# Editing an antibody against an archaeal dUTPase

An arginine in a surface loop, met by aspartates from the antibody, marked this site on deoxyuridine 5'-triphosphate nucleotidohydrolase (dUTPase) from Thermoprotei. All structures and binding outcomes here were computed; none was measured.

Target sequence: MIIPPQKLVDLGFSSENIDCSGLKLTLAEVYVTASQGVLGTDERILPEYRALEPDHEGYFYLDKGAYVIRYNEYVKIPRDTIALAIPRSSLLRMGVTLFTAVWDPGYEGRGYGLLLVENPHGVKLQKGVQVAQLVYIRMEEESLKPYRGVYYGER

Starting antibody Fv: VH: EVQLVQSGAEVKKPGESLKISCQAFGYTFLDSDIEWIRQMPGQGLEWIGLIFTDDSIANYNENFKGQATLSADKSSSTAYLQWSSLKASDTAMYFCARMSNFPLPDHYDNYWGQGTMVTVSS VL: DVVMTQTPLSLPVTPGEPASISCTSGQSLDASNGNTYLHWYLQKPGQSPKLLIYKASNRFSGVPDRFSGSGSGTDFTLKISRVEAEDVGVYFCSQDRNQRGTFGQGTKLEIK

Here is the predicted structure of the unmutated complex.
Amino acid sequence: MIIPPQKLVDLGFSSENIDCSGLKLTLAEVYVTASQGVLGTDERILPEYRALEPDHEGYFYLDKGAYVIRYNEYVKIPRDTIALAIPRSSLLRMGVTLFTAVWDPGYEGRGYGLLLVENPHGVKLQKGVQVAQLVYIRMEEESLKPYRGVYYGER
Amino acid sequence: EVQLVQSGAEVKKPGESLKISCQAFGYTFLDSDIEWIRQMPGQGLEWIGLIFTDDSIANYNENFKGQATLSADKSSSTAYLQWSSLKASDTAMYFCARMSNFPLPDHYDNYWGQGTMVTVSS
Amino acid sequence: DVVMTQTPLSLPVTPGEPASISCTSGQSLDASNGNTYLHWYLQKPGQSPKLLIYKASNRFSGVPDRFSGSGSGTDFTLKISRVEAEDVGVYFCSQDRNQRGTFGQGTKLEIK
């Protein structure tokens, strides 16, 4: 069940960051990968990253390619909920998309995403611009096994 | 604040196994990896390995592959070090640590557990 | 497996005098992103190690400015401009490229 915007305010999210479908995610940081990544059954080597700097007006100039981005928003996923980030439609019209993994129940922090610029002419994106929205989906308690942190179960 | 709390000291016999816990408080467990380091009495630091708490994939010091096993339990925000078939030479202080901020390794932290003394004697 | 070698292994110092510790790595610790993955720790007697310097030259929060780090590639130096009695302990260099750590042997700093 998708959590409506009004309920996100009740969960402590700022109303100015909520639109009709979920929490807005805005662009904070942009990175390029600078080495090979390795993912094996018995090892993981994350690539090295290089931060990009925006210009004096806050614009990142992004050629066609892949970028790791960090959002501004500090996100708190309820323990009975997952979340999915959906790219803003303006990005799609510019030949740009993004992906995240599923945002797990109980996750708390600033998230990251993969930004793909497929427009061969590139794009410029301003720091602070909305790039995605986070859609919250409640799991049914009977049909799902939630991740169990410390059981919060004081009364 | 940020804390790593380890299980208590243990006295073991050669051939026994070991399981040490390291519980994280005051931060999001999935945002940082946990590293394990040991220190034999009067000696330097030996890196045992690192566990990525999101995927439960671990990188090991080659000298300890087959002996050490790292795991993580997301539900309790706890990392574990297991050690099979202990020898007297495995007598050491064992530390867990958060030494860098996930997800990007360009930020550094300084949070160490209090250490777990493991004594292996016949 | 990146070998880290420290010199000296023992460093007696008169209080108020400078001290210098060298660390060499078997491979370059410079990355194409402009970072250098070399760090310095101090372990005081009976304590866990504490971070002093990260990424070769950045002082960690709360570390006195008498501590400084320098170097690139495979050669690194930790300097203490004026040794104080509280600086006694074992100093370790470390590297963590590719999420695989290694420590130097340690340098025991003593007051004498």
């Amino acid at each position: 069940m998708i959590i409506p915007p009004q309920k996100l305010v009740d969960l402590g999210f700022s109303s100015e960051n909520i639109d009709c479908s979920g929490l807005k995610l805005t662009l904070a940081e942009v990175y390029v990968t600078a080495s090979q990544g390795v993912l094996g059954t018995d090892e993981r080597i994350l690539p090295e990253y290089r931060a990009l700097e925006p210009d004096h007006e806050g614009y990142f100039y992004l050629d066609k390619g892949a970028y790791v981005i960090r959002y501004n928003e500090y996100v708190k996923i309820p323990r009975d909920t997952i979340a999915l980030a959906i790219p803003r439609s303006s990005l799609l019209r510019m030949g740009v998309t993004l992906f995240t993994a599923v945002w797990d129940p109980g996750y708390e922090g600033r998230g990251y995403g993969l930004l793909l610029v497929e427009n061969p002419h590139g794009v410029k994106l301003q720091k602070g611009v909305q790039v995605a929205q986070l859609v919250y989906i409640r799991m049914e308690e009977e049909s799902l096994k939630p991740y169990r942190g410390v059981y919060y179960g004081e009364r | 604040e940020v804390q790593l709390v380890q299980s208590g000291a243990e006295v073991k016999k050669p051939g026994e196994s070991l399981k040490i816990s390291c519980q994280a408080f005051g931060y999001t467990f999935l945002d940082s990896d946990i590293e394990w380091i040991r220190q034999m009495p009067g000696q330097g630091l030996e890196w045992i390995g690192l566990i990525f708490t999101d995927d439960s994939i671990a990188n090991y010091n080659e000298n300890f592959k087959g002996q050490a096993t790292l795991s993580a339990d997301k539900s309790s925000s706890t990392a574990y070090l297991q050690w099979s078939s202990l020898k007297a030479s495995d007598t050491a202080m064992y530390f867990c640590a958060r030494m860098s901020n996930f997800p990007l390794p360009d930020h550094y932290d300084n949070y160490w557990g209090q250490g777990t003394m493991v004594t292996v004697s016949s | 497996d990146v070998v880290m070698t420290q010199t000296p292994l023992s460093l007696p110092v008169t209080p108020g005098e400078p001290a210098s510790i060298s660390c060499t790595s078997g491979q370059s610790l410079d990355a194409s992103n402009g970072n250098t993955y070399l760090h310095w720790y101090l372990q005081k007697p009976g304590q866990s190690p504490k971070l002093l310097i990260y990424k070769a030259s950045n002082r960690f929060s709360g570390v006195p400015d008498r501590f400084s780090g320098s170097g690139s590639g495979t050669d690194f130096t930790l300097k203490i401009s004026r040794v104080e009695a509280e600086d006694v302990g074992v100093y370790f260099c470390s590297q963590d490229r590719n999420q695989r750590g290694t420590f130097g042997q340690g340098t025991k700093l003593e007051i004498k």

Residues were numbered sequentially along each chain, without an antibody numbering scheme. Each design was built on and compared with the reference, the best design up to then.

## Heavy His107Glu

Heavy His107, in CDR-H3, had no stable target contact. The edit left predicted binding about the same. Glutamate also found no partner, and the starting antibody remained the reference.

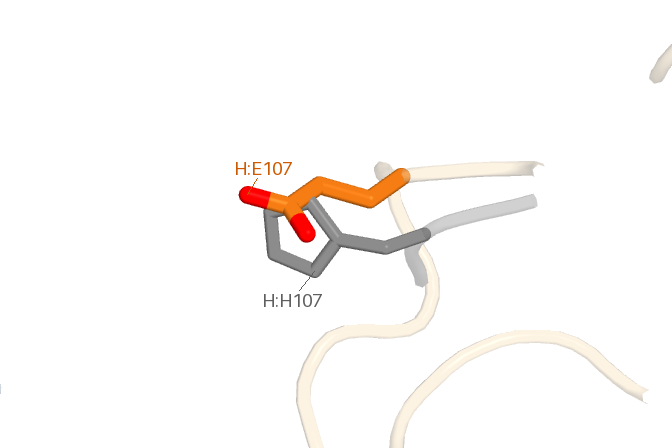
Heavy His107Glu, with old side chains gray, new ones orange and target residues blue in all close-ups, though none is near enough here. Each close-up shows one of several predicted models, with close polar atoms joined by dashes; the text counts only contacts that most of the models share.

## Heavy Asp31Asn and light Ser32His

Heavy Asp31 (CDR-H1) lay against and hydrogen-bonded to target Tyr107; light Ser32 (CDR-L1) bonded to the target Ala34 backbone. The pair ranked level with the reference and was dropped. Asparagine stayed against Tyr107 but bonded to the target Glu108 backbone, while histidine only grazed the target. Heavy Phe52 and Phe102 left target Leu46.

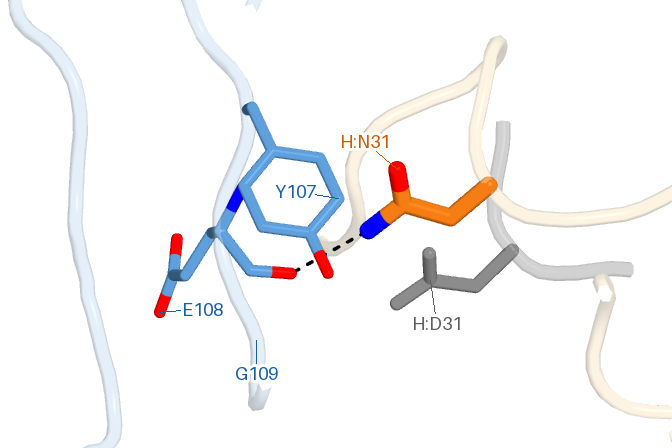
Heavy Asp31Asn with target Tyr107, Glu108 and Gly109.

## Heavy Pro103Trp and light Asn98Lys

Heavy Pro103 (CDR-H3) touched target Tyr112, and light Asn98 (CDR-L3) touched target Ile45. The predicted effect was neutral, so neither edit was kept. Lysine retained Ile45. Tryptophan reached target Leu46 and Tyr49 as heavy Phe102 lost Leu46, perhaps an even trade.

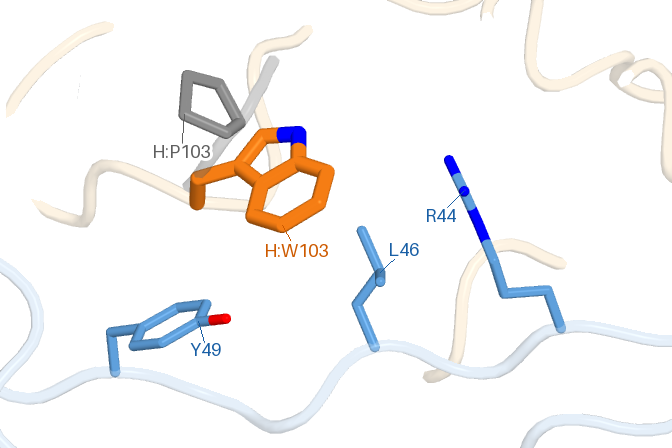
Heavy Pro103Trp with target Arg44, Leu46 and Tyr49.

## Heavy His107Glu and light Asn98Arg

Heavy His107 had no steady partner, and light Asn98 rested on target Ile45. Together the edits were predicted to strengthen binding, and this design became the reference. Glutamate remained unpartnered and arginine kept Ile45. Heavy Leu30 gained target Tyr107, while heavy Asp31 lost its hydrogen bond there. Since glutamate alone had been neutral, arginine or the combination probably mattered, though these contacts did not show why.

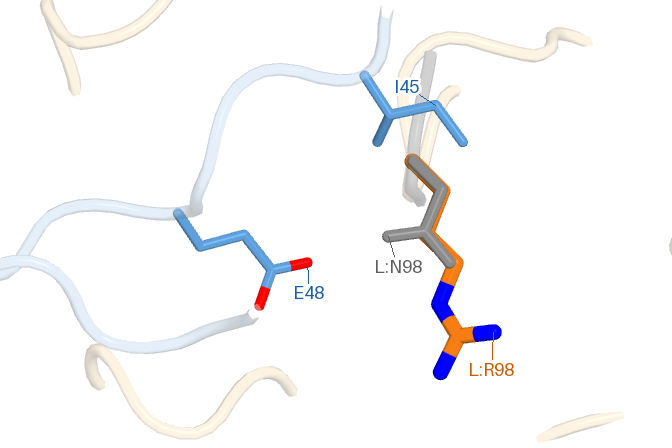
Light Asn98Arg with target Ile45 and Glu48.

## Heavy Asp106Asn

Heavy Asp106, in CDR-H3, made no lasting target contact. Removing its charge hardly changed predicted binding, and the edit was dropped. Asparagine was equally unengaged.

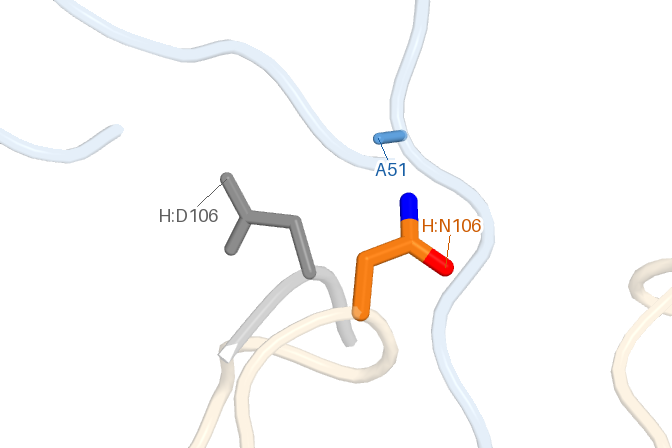
Heavy Asp106Asn with target Ala51.

## Heavy Asn101Gln and Asp106Asn

Neither CDR-H3 residue had a steady partner. The design ranked alongside the reference and did not replace it. The new residues brushed target Arg70 and Tyr31, respectively, while heavy Pro103 lost target Tyr49 and heavy Pro105 lost Tyr31.

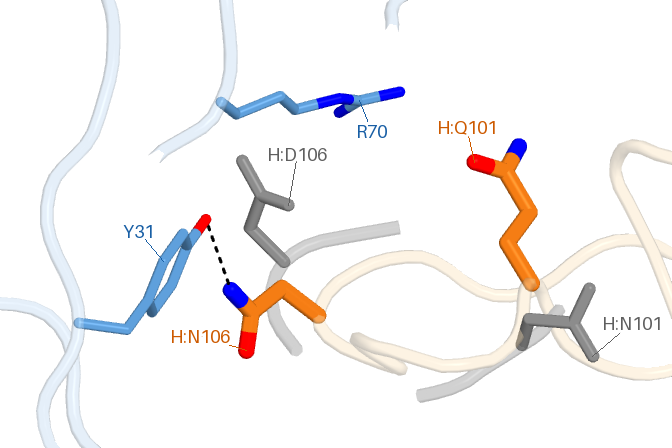
Heavy Asn101Gln and Asp106Asn with target Tyr31 and Arg70.

## Heavy Asp33Ala

Heavy Asp33, in CDR-H1, had no stable target contact. The alanine design was expected to be a stronger binder and became the reference. Alanine made no contact either, but heavy Asp55 settled against target Arg44 and heavy Phe102 against target Tyr112. Heavy Leu30 left target Tyr107, and heavy Lys74 lost a salt bridge to target Asp104. Removing the charge may have let neighboring loops seat better.

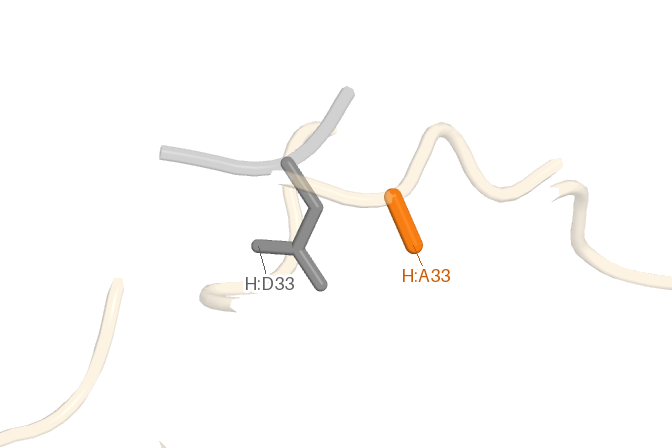
Heavy Asp33Ala, with no target residue near enough to draw.

## Heavy Phe102Val and Pro103Trp

Heavy Phe102 lay against target Tyr49, Val68 and Tyr112, and heavy Pro103 against target Leu46 and Tyr49. The predicted effect was negative, and the reference stood. The pose shifted, valine lost contact and tryptophan only skimmed the surface. Valine was probably too short for this patch, though the edits were not separated.

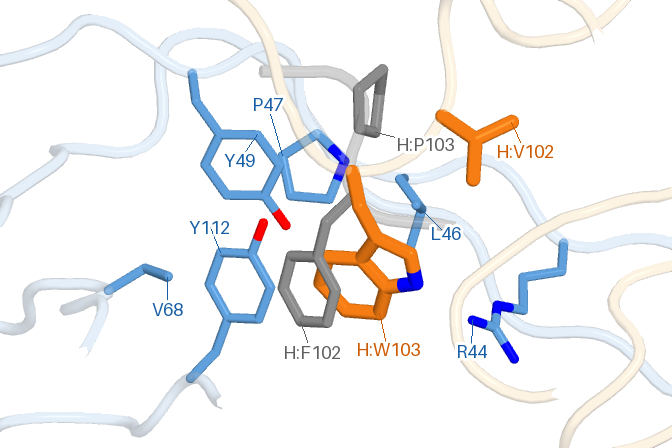
Heavy Phe102Val and Pro103Trp with target Leu46, Tyr49, Val68 and Tyr112.

## Heavy Asn101Asp and Glu107Tyr

Heavy Asn101 grazed target Arg44 and Leu46, and heavy Glu107 grazed target Arg70. The design ranked lower and was discarded. Neither replacement held a contact, and heavy Pro103 and Pro105 lost target Leu46 and Tyr49, respectively, suggesting a disturbed CDR-H3.

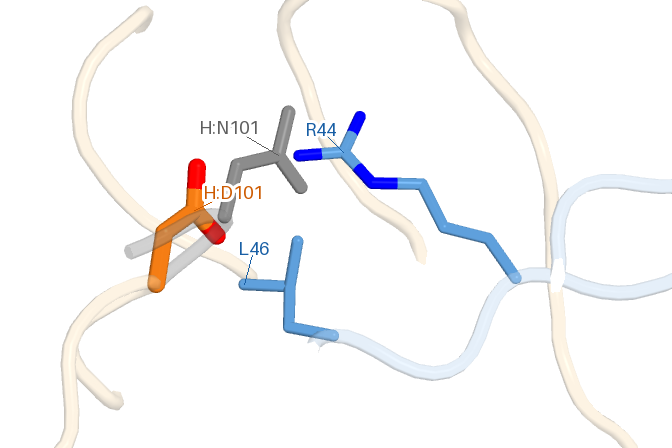
Heavy Asn101Asp with target Arg44 and Leu46.

## Heavy Glu107His and light Arg98Asn

Heavy Glu107 brushed target Arg70. Light Arg98, besides touching target Ile45, now hydrogen-bonded to target Ser35 and the Gln36 backbone. Reverting both was predicted to weaken binding, so the reference stayed. The pose moved, histidine had no partner and asparagine kept only Ile45, probably lacking the reach for those bonds.

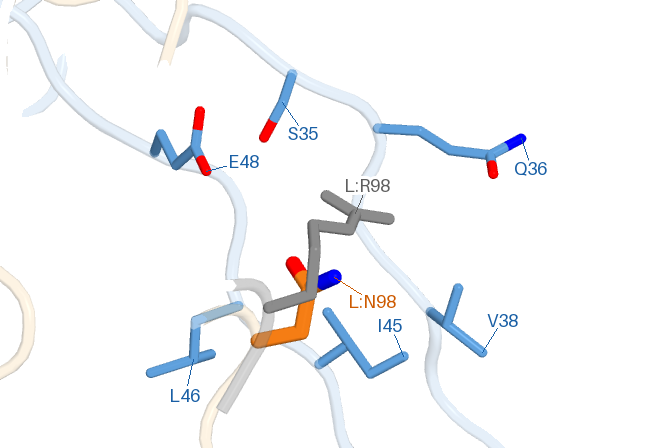
Light Arg98Asn with target Ser35, Gln36 and Ile45.

## Heavy Asn101Met

Heavy Asn101 sat at the fringe of target Arg44 and Leu46. With methionine, the design was expected to be a weaker binder and was dropped. Methionine found no partner, the pose shifted, and heavy Pro103 and Pro105 again lost target Leu46 and Tyr49. Asparagine may have helped shape the loop.

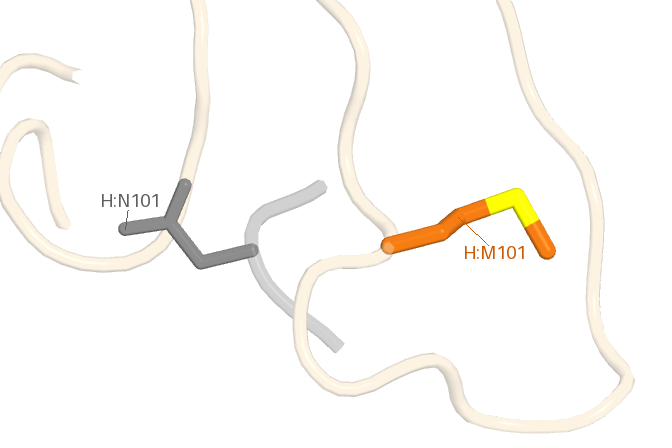
Heavy Asn101Met, with no target residue near enough to draw.

## Heavy Asp55Ala and Leu104Tyr

Heavy Asp55 (CDR-H2) formed a salt bridge with target Arg44, and heavy Leu104 (CDR-H3) touched target Tyr31. The predicted effect was strongly negative; neither edit was retained. Alanine scarcely reached Arg44, and tyrosine moved to target Tyr112, which heavy Phe102 lost. In the shifted pose, heavy Thr28 and Asp31 left target Tyr107. Lost charge pairing, added bulk or both could have been responsible.

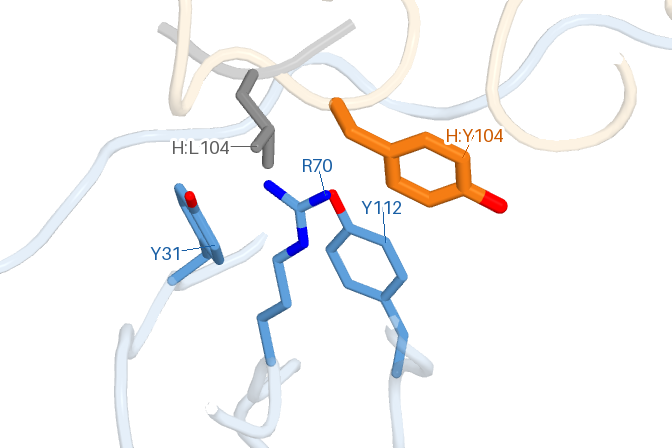
Heavy Leu104Tyr with target Tyr31, Arg70 and Tyr112.

## Heavy Phe52Met and light Tyr37Ile

Heavy Phe52 (CDR-H2) spanned target Arg44 and Leu46; light Tyr37 (CDR-L1) lay against target Glu48. This pair ranked far lower and was discarded. Methionine kept only Arg44, and isoleucine lost contact. New contacts from light Ala31 and Ser32 apparently could not make up for the broad aromatic faces.

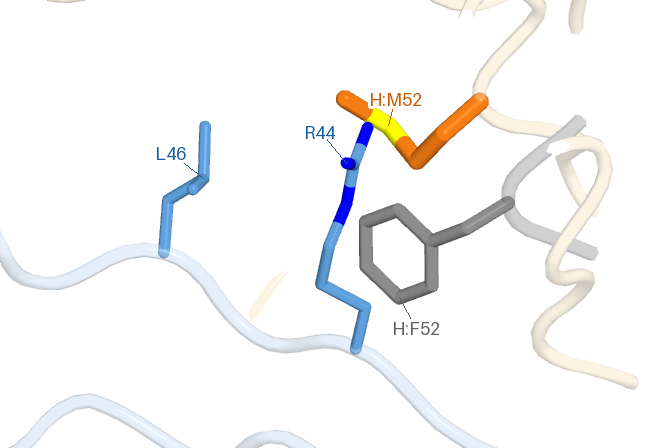
Heavy Phe52Met with target Arg44 and Leu46.

## Heavy Pro105Val

Heavy Pro105, in CDR-H3, rested on target Tyr31 and Tyr49. Valine was predicted to weaken binding and was not kept. It only grazed target Tyr112 in a shifted pose, where heavy Phe102 exchanged Tyr49 and Tyr112 for target Leu46, and heavy Leu104 reached target Tyr49 and Val68. Proline's rigid ring had probably held the loop in register.

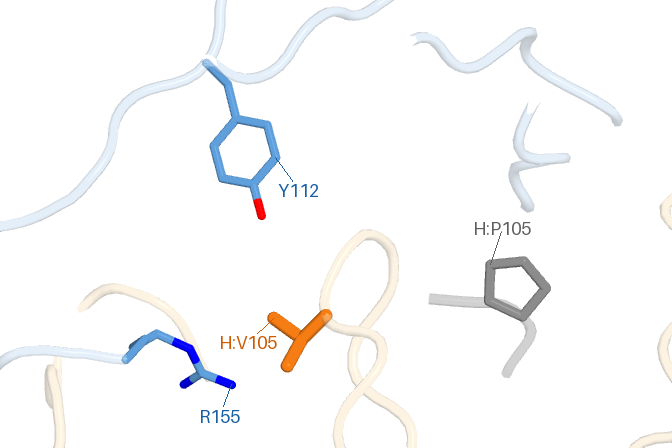
Heavy Pro105Val with target Tyr112 and Arg155.

## Heavy Asn101Gln and light Arg98Asn

Heavy Asn101 skimmed target Arg44 and Leu46, while light Arg98 engaged target Ser35, Gln36 and Ile45. The design ranked lower, leaving the reference in place. Glutamine preserved the glancing contacts, but asparagine again kept only Ile45. The lost hydrogen bonds were the likelier cause, although neither edit was isolated.

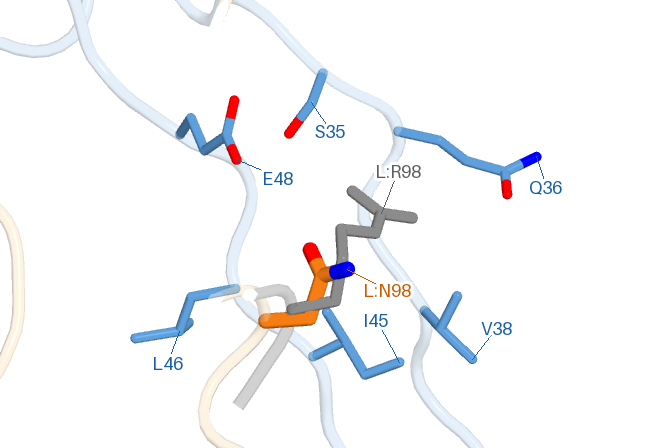
Light Arg98Asn with target Ser35, Gln36, Ile45 and Glu48.

## Light Asn33Phe

Light Asn33, in CDR-L1, hydrogen-bonded to the target Tyr49 backbone and touched target Arg50. The edit's predicted effect was negative, and it was dropped. Phenylalanine lay against target Ala34 and Arg50, but its ring could not supply that bond. Light Ser32 and Tyr37 gained hydrogen bonds to target Glu48, apparently too little to offset light Arg97 losing its salt bridge there and light Arg98 its bond to target Gln36.

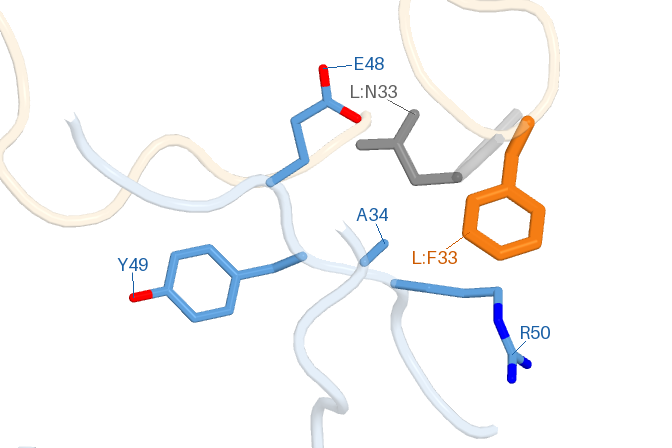
Light Asn33Phe with target Ala34, Glu48, Tyr49 and Arg50.

## Heavy Asp31Leu and Phe102Lys

Heavy Asp31 touched target Tyr107, and heavy Phe102 covered target Tyr49, Val68 and Tyr112. The design was expected to be a much weaker binder and was set aside. Leucine kept Tyr107, but lysine had no partner, and heavy Pro103 and Pro105 lost Tyr49. A charge probably suited this hydrophobic patch poorly, though leucine may have contributed.

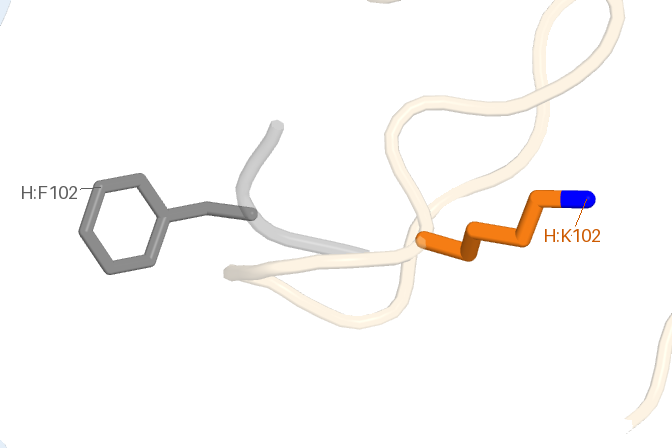
Heavy Phe102Lys, with no target residue near enough to draw.

## What the predictions favored

The best design carried heavy Asp33Ala, heavy His107Glu and light Asn98Arg. It ranked far higher than the start, with a moderately confident predicted interface.

Final sequence: VH: EVQLVQSGAEVKKPGESLKISCQAFGYTFLDSAIEWIRQMPGQGLEWIGLIFTDDSIANYNENFKGQATLSADKSSSTAYLQWSSLKASDTAMYFCARMSNFPLPDEYDNYWGQGTMVTVSS VL: DVVMTQTPLSLPVTPGEPASISCTSGQSLDASNGNTYLHWYLQKPGQSPKLLIYKASNRFSGVPDRFSGSGSGTDFTLKISRVEAEDVGVYFCSQDRRQRGTFGQGTKLEIK

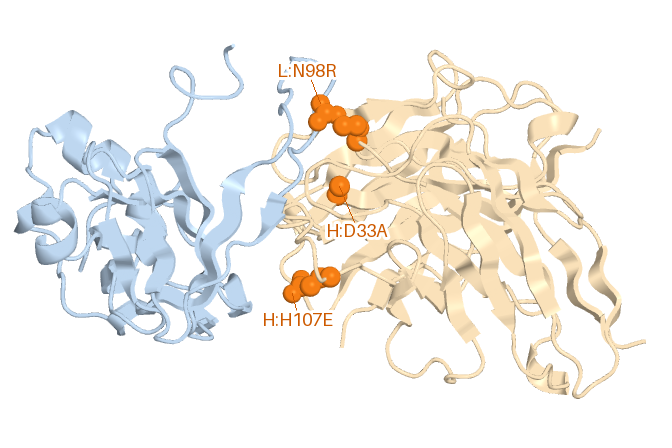
The final complex, with the target pale blue, the antibody pale orange and side chains differing from the start as orange spheres.

Around target Arg44 and Leu46, the predictions favored acidic heavy Asp54 and Asp55 beside aromatic heavy Phe52. The patch of target Tyr31, Tyr49, Val68 and Tyr112 suited hydrophobic heavy Phe102 and Leu104, with prolines at heavy 103 and 105. Behind these contacts, alanine was preferred to aspartate at heavy 33, and asparagine to methionine at heavy 101.

The light chain supplied polar partners: long Arg98 for target Ser35 and Gln36, Asn33 for the target Tyr49 backbone, and Arg97, supported by Tyr37, for target Glu48. The predictions argued against shortening light Arg98, placing a nonpolar ring at light 33, or giving up the contacting aromatics, heavy Pro105 or the heavy Asp55 salt bridge, although several of these lessons rested on paired edits.